A minibinder against bacterial ribulose-phosphate 3-epimerase

A phenylalanine in a loop, with a glycine beside it, marks the site on bacterial ribulose-phosphate 3-epimerase where this 69-residue binder was modelled. Every structure and binding effect described here was computed, not measured.

Target sequence: MNLSPVIAPSILSADFGNVSREIERIHQAGATWIHLDVMDGNFVPNITFGAVAMESFSKPEGCVFDTHLMVVNPEKHIPAFIKAGADVISIHAEATEHLQYGLKMIRDHGAKASVALNPATPLEALDWVYPDLDMVLLMSVNPGWGGQSFIAPVFDKISSLRQRLQDRGIDIPIQVDGGINLKTIARASLAGTTHFVAGSAVFTVKAGDALDEKDRLETYRKNINGLIEEATRDQLV

Starting binder: GKRRYSLELEVKKSEELKKEILEIFKEFIEENGGEDYDYFFLKVFKAIEEHSKKNPNISVSLSLFLLDS

Co-folded model of the target and the binder:
Amino acid sequence: MNLSPVIAPSILSADFGNVSREIERIHQAGATWIHLDVMDGNFVPNITFGAVAMESFSKPEGCVFDTHLMVVNPEKHIPAFIKAGADVISIHAEATEHLQYGLKMIRDHGAKASVALNPATPLEALDWVYPDLDMVLLMSVNPGWGGQSFIAPVFDKISSLRQRLQDRGIDIPIQVDGGINLKTIARASLAGTTHFVAGSAVFTVKAGDALDEKDRLETYRKNINGLIEEATRDQLV
Amino acid sequence: GKRRYSLELEVKKSEELKKEILEIFKEFIEENGGEDYDYFFLKVFKAIEEHSKKNPNISVSLSLFLLDS
């Protein structure tokens, strides 16, 4: 399969001084997917925001709000996140005893349904819900903390998931979140990843100076383009 | 018991915004009991937006952690 890589910048690493402006800037820089990390302080210790605050975010035309729910019992929150603009909703298999119900609810409300798995959670968690999936998110770090390195066994987990999907005749994206940068993205892509969540690899600016608007946009564009180029470096034609 | 939070906050180039965010956090903890963190973030994001209209060079780093209660 010959797929163009999708970089989904995580606004968790953006400048909270201008969340809507950062969304517009990263979209102008070439990102069509914006990764929104929702943390409730229960599934992970950190708290970010919920659907009420998310409803206030700018959503550029053509932008996909890729919403990652790191919350317990996520099914009760799905309608609110749809109203807030979510286009793709990832819910954690570890966060609910009602995974199939949650995935079906996402689709019934018109969004794309995805399941997220923590690094140690086995792929067998997907065995009875493949028909309900539009995407799978594999965490390559433990959720809730930035700055972690890619957990190396997840490269094999990506390959195993791609094989399982192929064996079943299912062609859906595999998304990876955690430790995605120029050092890791090519291997993740070769393993079968098509959608890459990147935080600091996109939003990190050169040391020393506050950036004006032009410099931020150019930096983000360069970072996104560099990641795309590296993800395609070893593809066979 | 009551919920306890840790707020990590850095605001560059606006002490006025920093004070306003800390007051929103105090209200969230003291009057709200820590129940409405989503509205806490809504208020914070609105305050940041208003200040950034006047000074686009403001930057904010904010993390909220739920401590064992």

That pair was the target's F16 and G17, and the site also took in the loop around I47 and the helix carrying V52 and A53. The binder met it mainly with its second helix and second strand. Each trial was compared with the parent, the best design up to that point.

Trial 1 combined F45Y, P56H and F65E. The binder's helical F45 had rested against target F16, V19, A53 and F57, its loop residue P56 had no lasting contact, and its strand residue F65 had lain on target P45 and N46. Introducing all three brought a large predicted decline in binding. No reliable pose emerged, and no one mutation could be blamed.

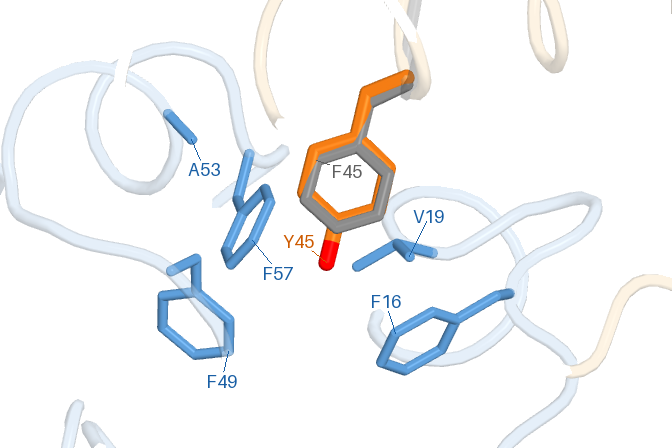
F45Y overlaid on the parent's pose near target F16, V19, F49, A53 and F57, with the old side chain gray, the new one orange and the target's residues blue. Each close-up shows one of several predicted models, with close polar atoms joined by dashes; a bond that most other predictions lack is treated as absent in the text.

Trial 2 made I48A in the binder's helix, where isoleucine had sat against target G17. When it was introduced, predicted binding improved greatly. Alanine kept the contact. Glycine has no side chain, so a small partner probably let the helix settle closer to the loop's backbone. This design became the parent.

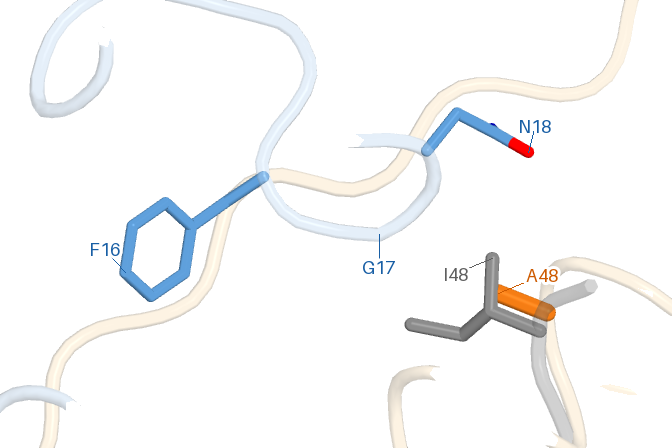
I48A beside target F16, G17 and N18.

Trial 3 made D68L in the binder's tail, where aspartate had made no steady contact. With D68L, predicted binding weakened sharply. The pose moved: L68 reached target G41, binder L66 paired with the backbone of target I47, and binder L62 replaced V60 at target D15 and F16. The strand seemed to have slipped two residues, perhaps because the new leucine favored a competing register.

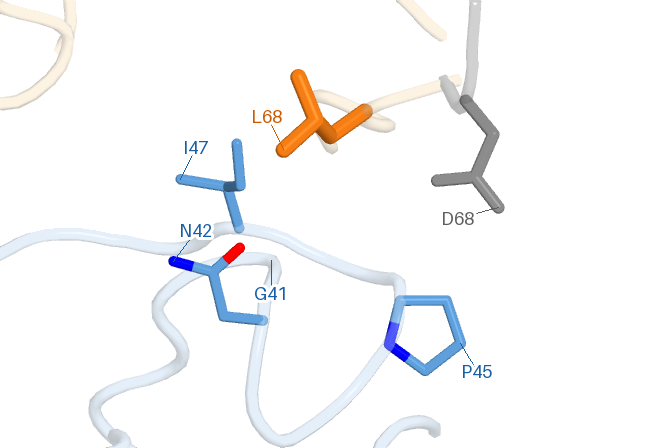
D68L near target G41, N42, P45 and I47, with the old binder overlaid on the new pose.

Trial 4 made F45N, replacing a ring that in this parent touched target F16, V19, F49, A53 and F57. The variant behaved as a weaker binder in the prediction. Asparagine hydrogen-bonded to the backbone of target F16 and V19 and touched G17, which apparently did not make up for vacating a hydrophobic pocket.

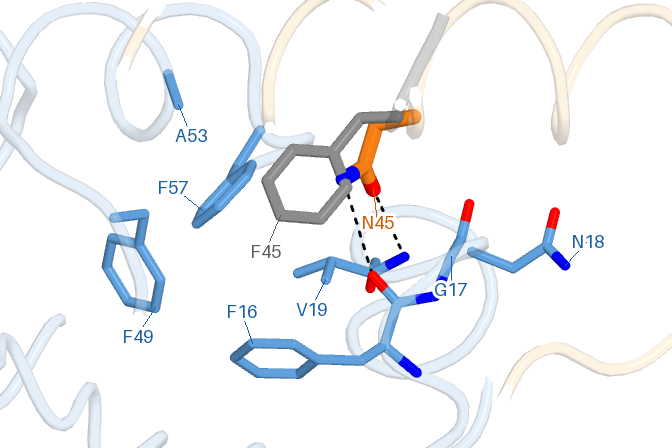
F45N among target F16, G17, V19, F49, A53 and F57.

Trial 5 made A48L, at the alanine facing target G17. Taken on its own, it appeared to disfavor predicted binding strongly. Leucine still touched G17, but binder Y39 lost its contact with target V52. Like the original isoleucine, it was probably too bulky and held the helix away.

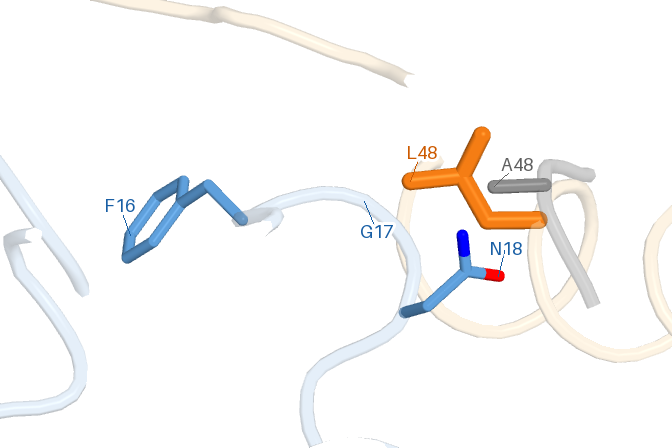
A48L beside target F16, G17 and N18.

Trial 6 combined F41L, S59L and L62F. The binder's helical F41 had spanned target F16, I47, T48 and F49, while on its strand S59 had grazed target D15 and L62 had grazed F16. Introducing them gave a decline in predicted binding. L59 and F62 made fuller contact with those neighbors, but L41 kept only target F49, which binder F45 no longer touched. Lost aromatic packing may have outweighed the gains, though no mutation was isolated.

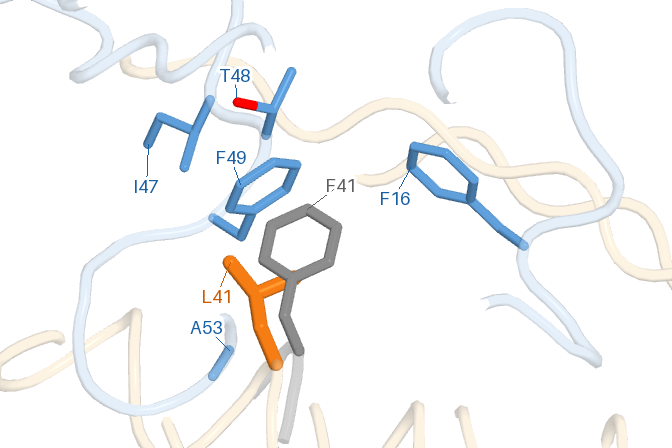
F41L near target F16, I47, T48, F49 and A53.

Trial 7 made S59P, at the strand serine that brushed target D15. Once proline was in the binder, computed binding weakened. P59 pressed on D15, and binder S52 and L62 gained contacts, but binder A48 left target G17. Proline restricts the backbone and may have distorted the start of the strand.

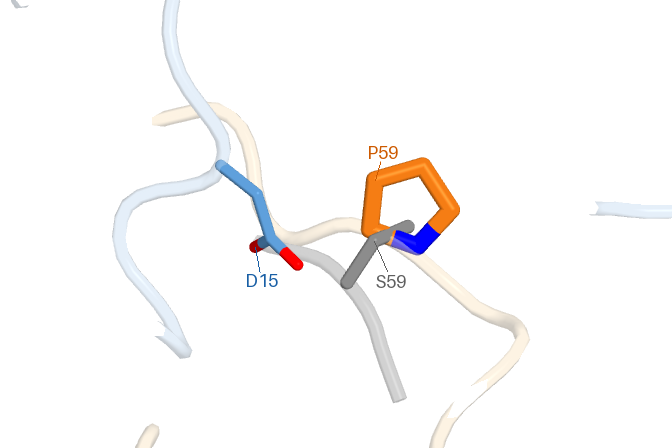
S59P beside target D15.

Trial 8 combined Y5N, F45Q and L64Y. Binder Y5, on the first strand, and L64, on the second, had both touched target I47, with L64 also pairing with its backbone, and F45 had filled the pocket by target F16. With these mutations, predicted binding fell steeply. The pose was uncertain. Polar glutamine in that pocket was a plausible cause, but either other change could have contributed.

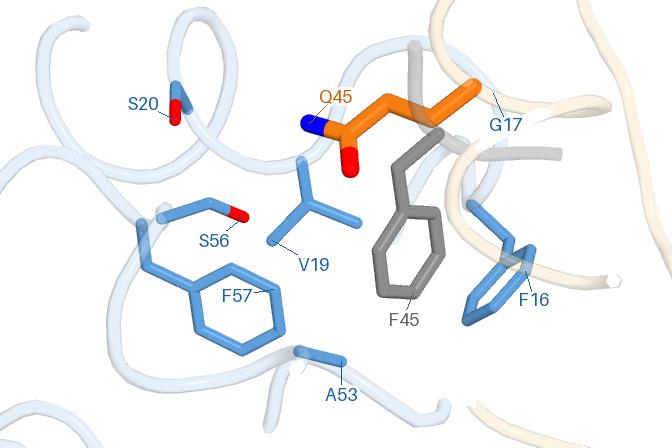
F45Q near target F16, V19, A53, S56 and F57.

Trial 9 combined D38Y, F41Y and V60K. Binder D38 had hydrogen-bonded to the target backbone from G50 to A53, F41 had lain along target I47 to F49, and V60 had made backbone bonds to target D15 and F16. The variant was modelled as a badly compromised binder, with no dependable pose. An aspartate suits the exposed backbone NH groups at the start of a helix, and losing that cap may have been part of the cost.

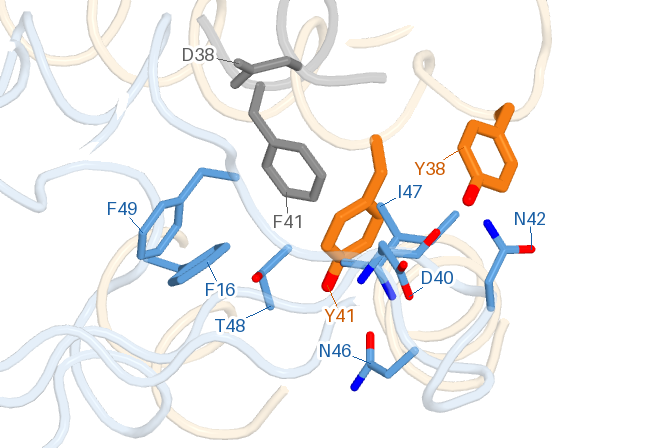
D38Y and F41Y overlaid on the parent's pose near target F16, D40, I47, T48 and F49.

Trial 10 combined F41P, E49R and V60I. Binder F41 and V60 had the contacts just described, and the helical E49 had only skimmed target G17 and N18. Taken together, the mutations appeared strongly unfavorable to predicted binding. The binder could not be placed with confidence. Proline may have both removed the ring's packing and disrupted the helix, although it was not tested alone.

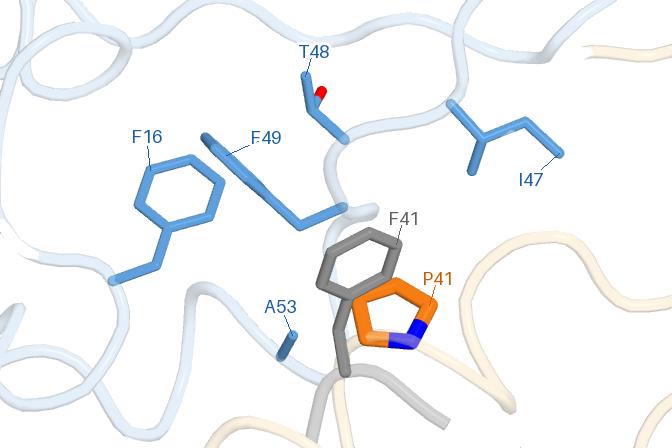
F41P near target F16, I47, T48, F49 and A53.

Trial 11 combined Y5N, D38T and F65L. Binder Y5 had touched target I47, D38 had capped the target helix, and F65 had rested on target N46. Introducing this set produced a large drop in predicted binding, and no trustworthy pose. Neutral threonine probably could not replace the carboxylate, but two aromatic contacts changed with it.

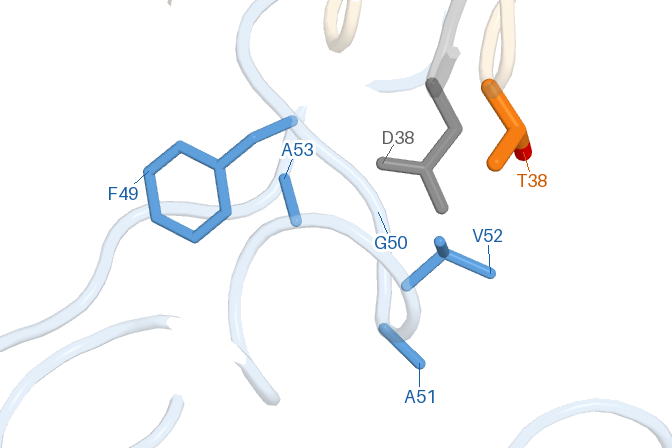
D38T beside target F49, G50, A51, V52 and A53.

Trial 12 combined Y37I, F41H and N57E. The binder's helical Y37 had lain on target D40 and I47, F41 had reached from target F16 to the I47 loop, and the loop residue N57 had just reached target L211. When these went in, predicted binding weakened greatly. I37 kept only I47, and E57 had no lasting contact. H41 stayed on the I47 loop and hydrogen-bonded to the T48 backbone but lost target F16, while binder F45 lost target F49. A polar ring may have suited this surface poorly, though the effects could not be separated.

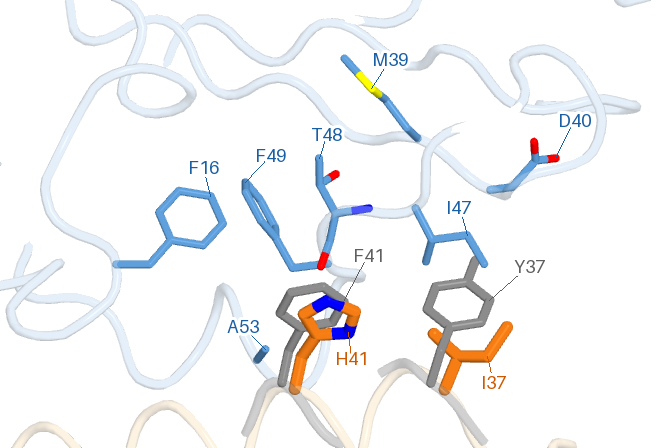
F41H and Y37I near target F16, D40, I47, T48 and F49.

Trial 13 made F45Y alone, at the binder ring enclosed by target F16, V19, F49, A53 and F57. With F45Y, predicted binding weakened. Tyrosine only grazed target G17 and V19, suggesting that the pocket lacked room or a partner for the hydroxyl. The decline was smaller than in trial 1, though the parent also differed.

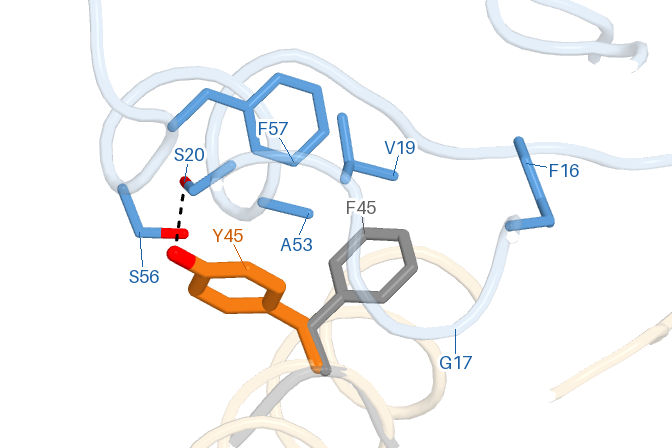
F45Y near target F16, G17, V19, A53 and F57.

Trial 14 made V60Y, where the binder's valine had sat on target G17 and made backbone bonds to D15 and F16. The variant behaved as a much poorer binder in the model. Tyrosine touched target F16 and G17 and hydrogen-bonded to the F16 backbone, but the bond to D15 was gone. The large ring probably pushed the strand out of alignment.

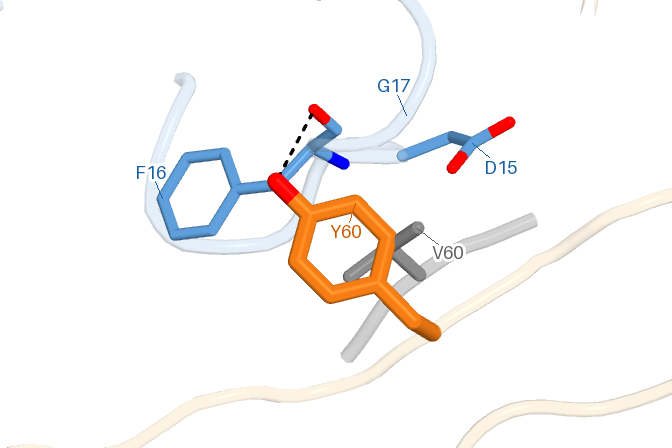
V60Y beside target D15, F16 and G17.

Trial 15 combined Y37S, L42Y and S52N, all in the binder's helix. Y37 had touched target D40 and I47, L42 had touched target A53, and S52 had hydrogen-bonded to target N18. Taken together, they appeared to favor predicted binding. S37 and N52 made only glancing contacts, whereas Y42 spread across target V52, A53 and S56. That wider coverage was a plausible source of the gain, but no variant isolated it. All three were carried into the new parent.

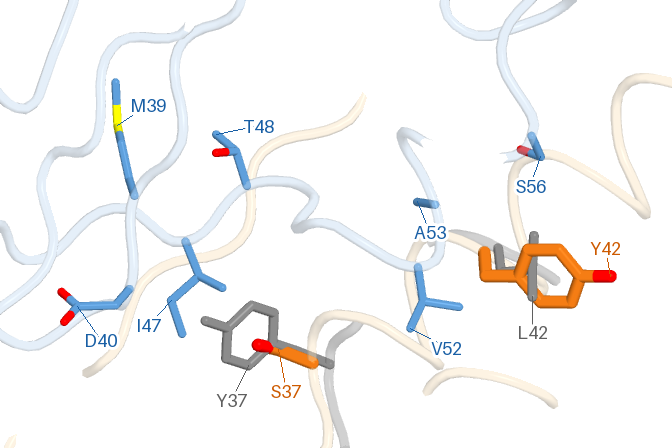
L42Y and Y37S near target D40, I47, V52, A53 and S56.

Trial 16 made L67F, at a binder strand position without steady target contact. Introducing it gave essentially no shift in predicted binding. Phenylalanine also stayed clear of the target, which probably explained the result, although binder L66 picked up target I47. The parent was kept.

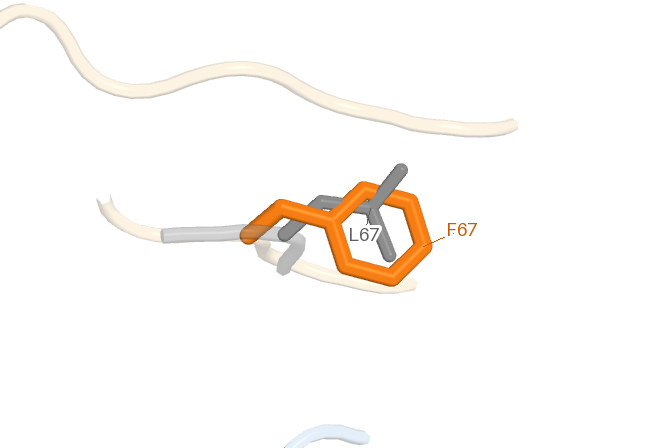
L67F, with no target residue near enough to be drawn.

The best design overall was that of trial 15, carrying Y37S, L42Y, I48A and S52N. Its modelled interface was confident, and its predicted binding was far better than at the start.

Final binder: GKRRYSLELEVKKSEELKKEILEIFKEFIEENGGEDSDYFFYKVFKAAEEHNKKNPNISVSLSLFLLDS

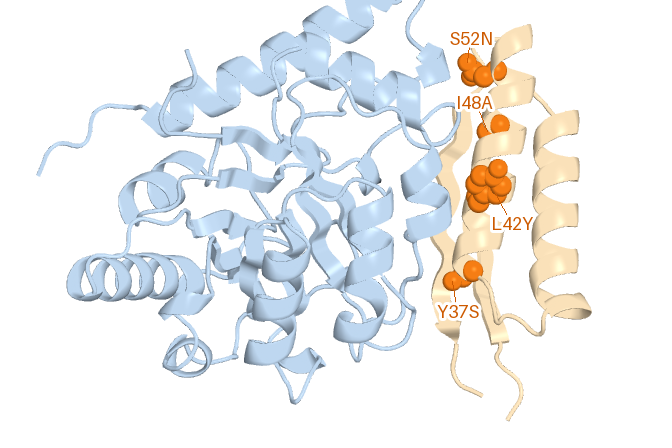
The final complex, with the target pale blue, the binder pale orange and the side chains that differ from the start shown as orange spheres.

Against this target, the predictions favored phenylalanine at binder position 45, in the pocket of target F16, V19, F49, A53 and F57, and a small alanine at position 48, opposite target G17. On the evidence of combined mutations only, they also favored aspartate at 38 to cap the target helix, phenylalanine at 41 along the I47 loop, and tyrosine at 42 over target V52, A53 and S56. The binder's strand did best with compact V60 bonded to the backbone of target D15 and F16, L64 paired with target I47, and L66 paired with target P45. The predictions argued against polar groups at binder position 45, bulk at 48 or 60, proline at 59, and a leucine at 68 that could draw the strand out of register.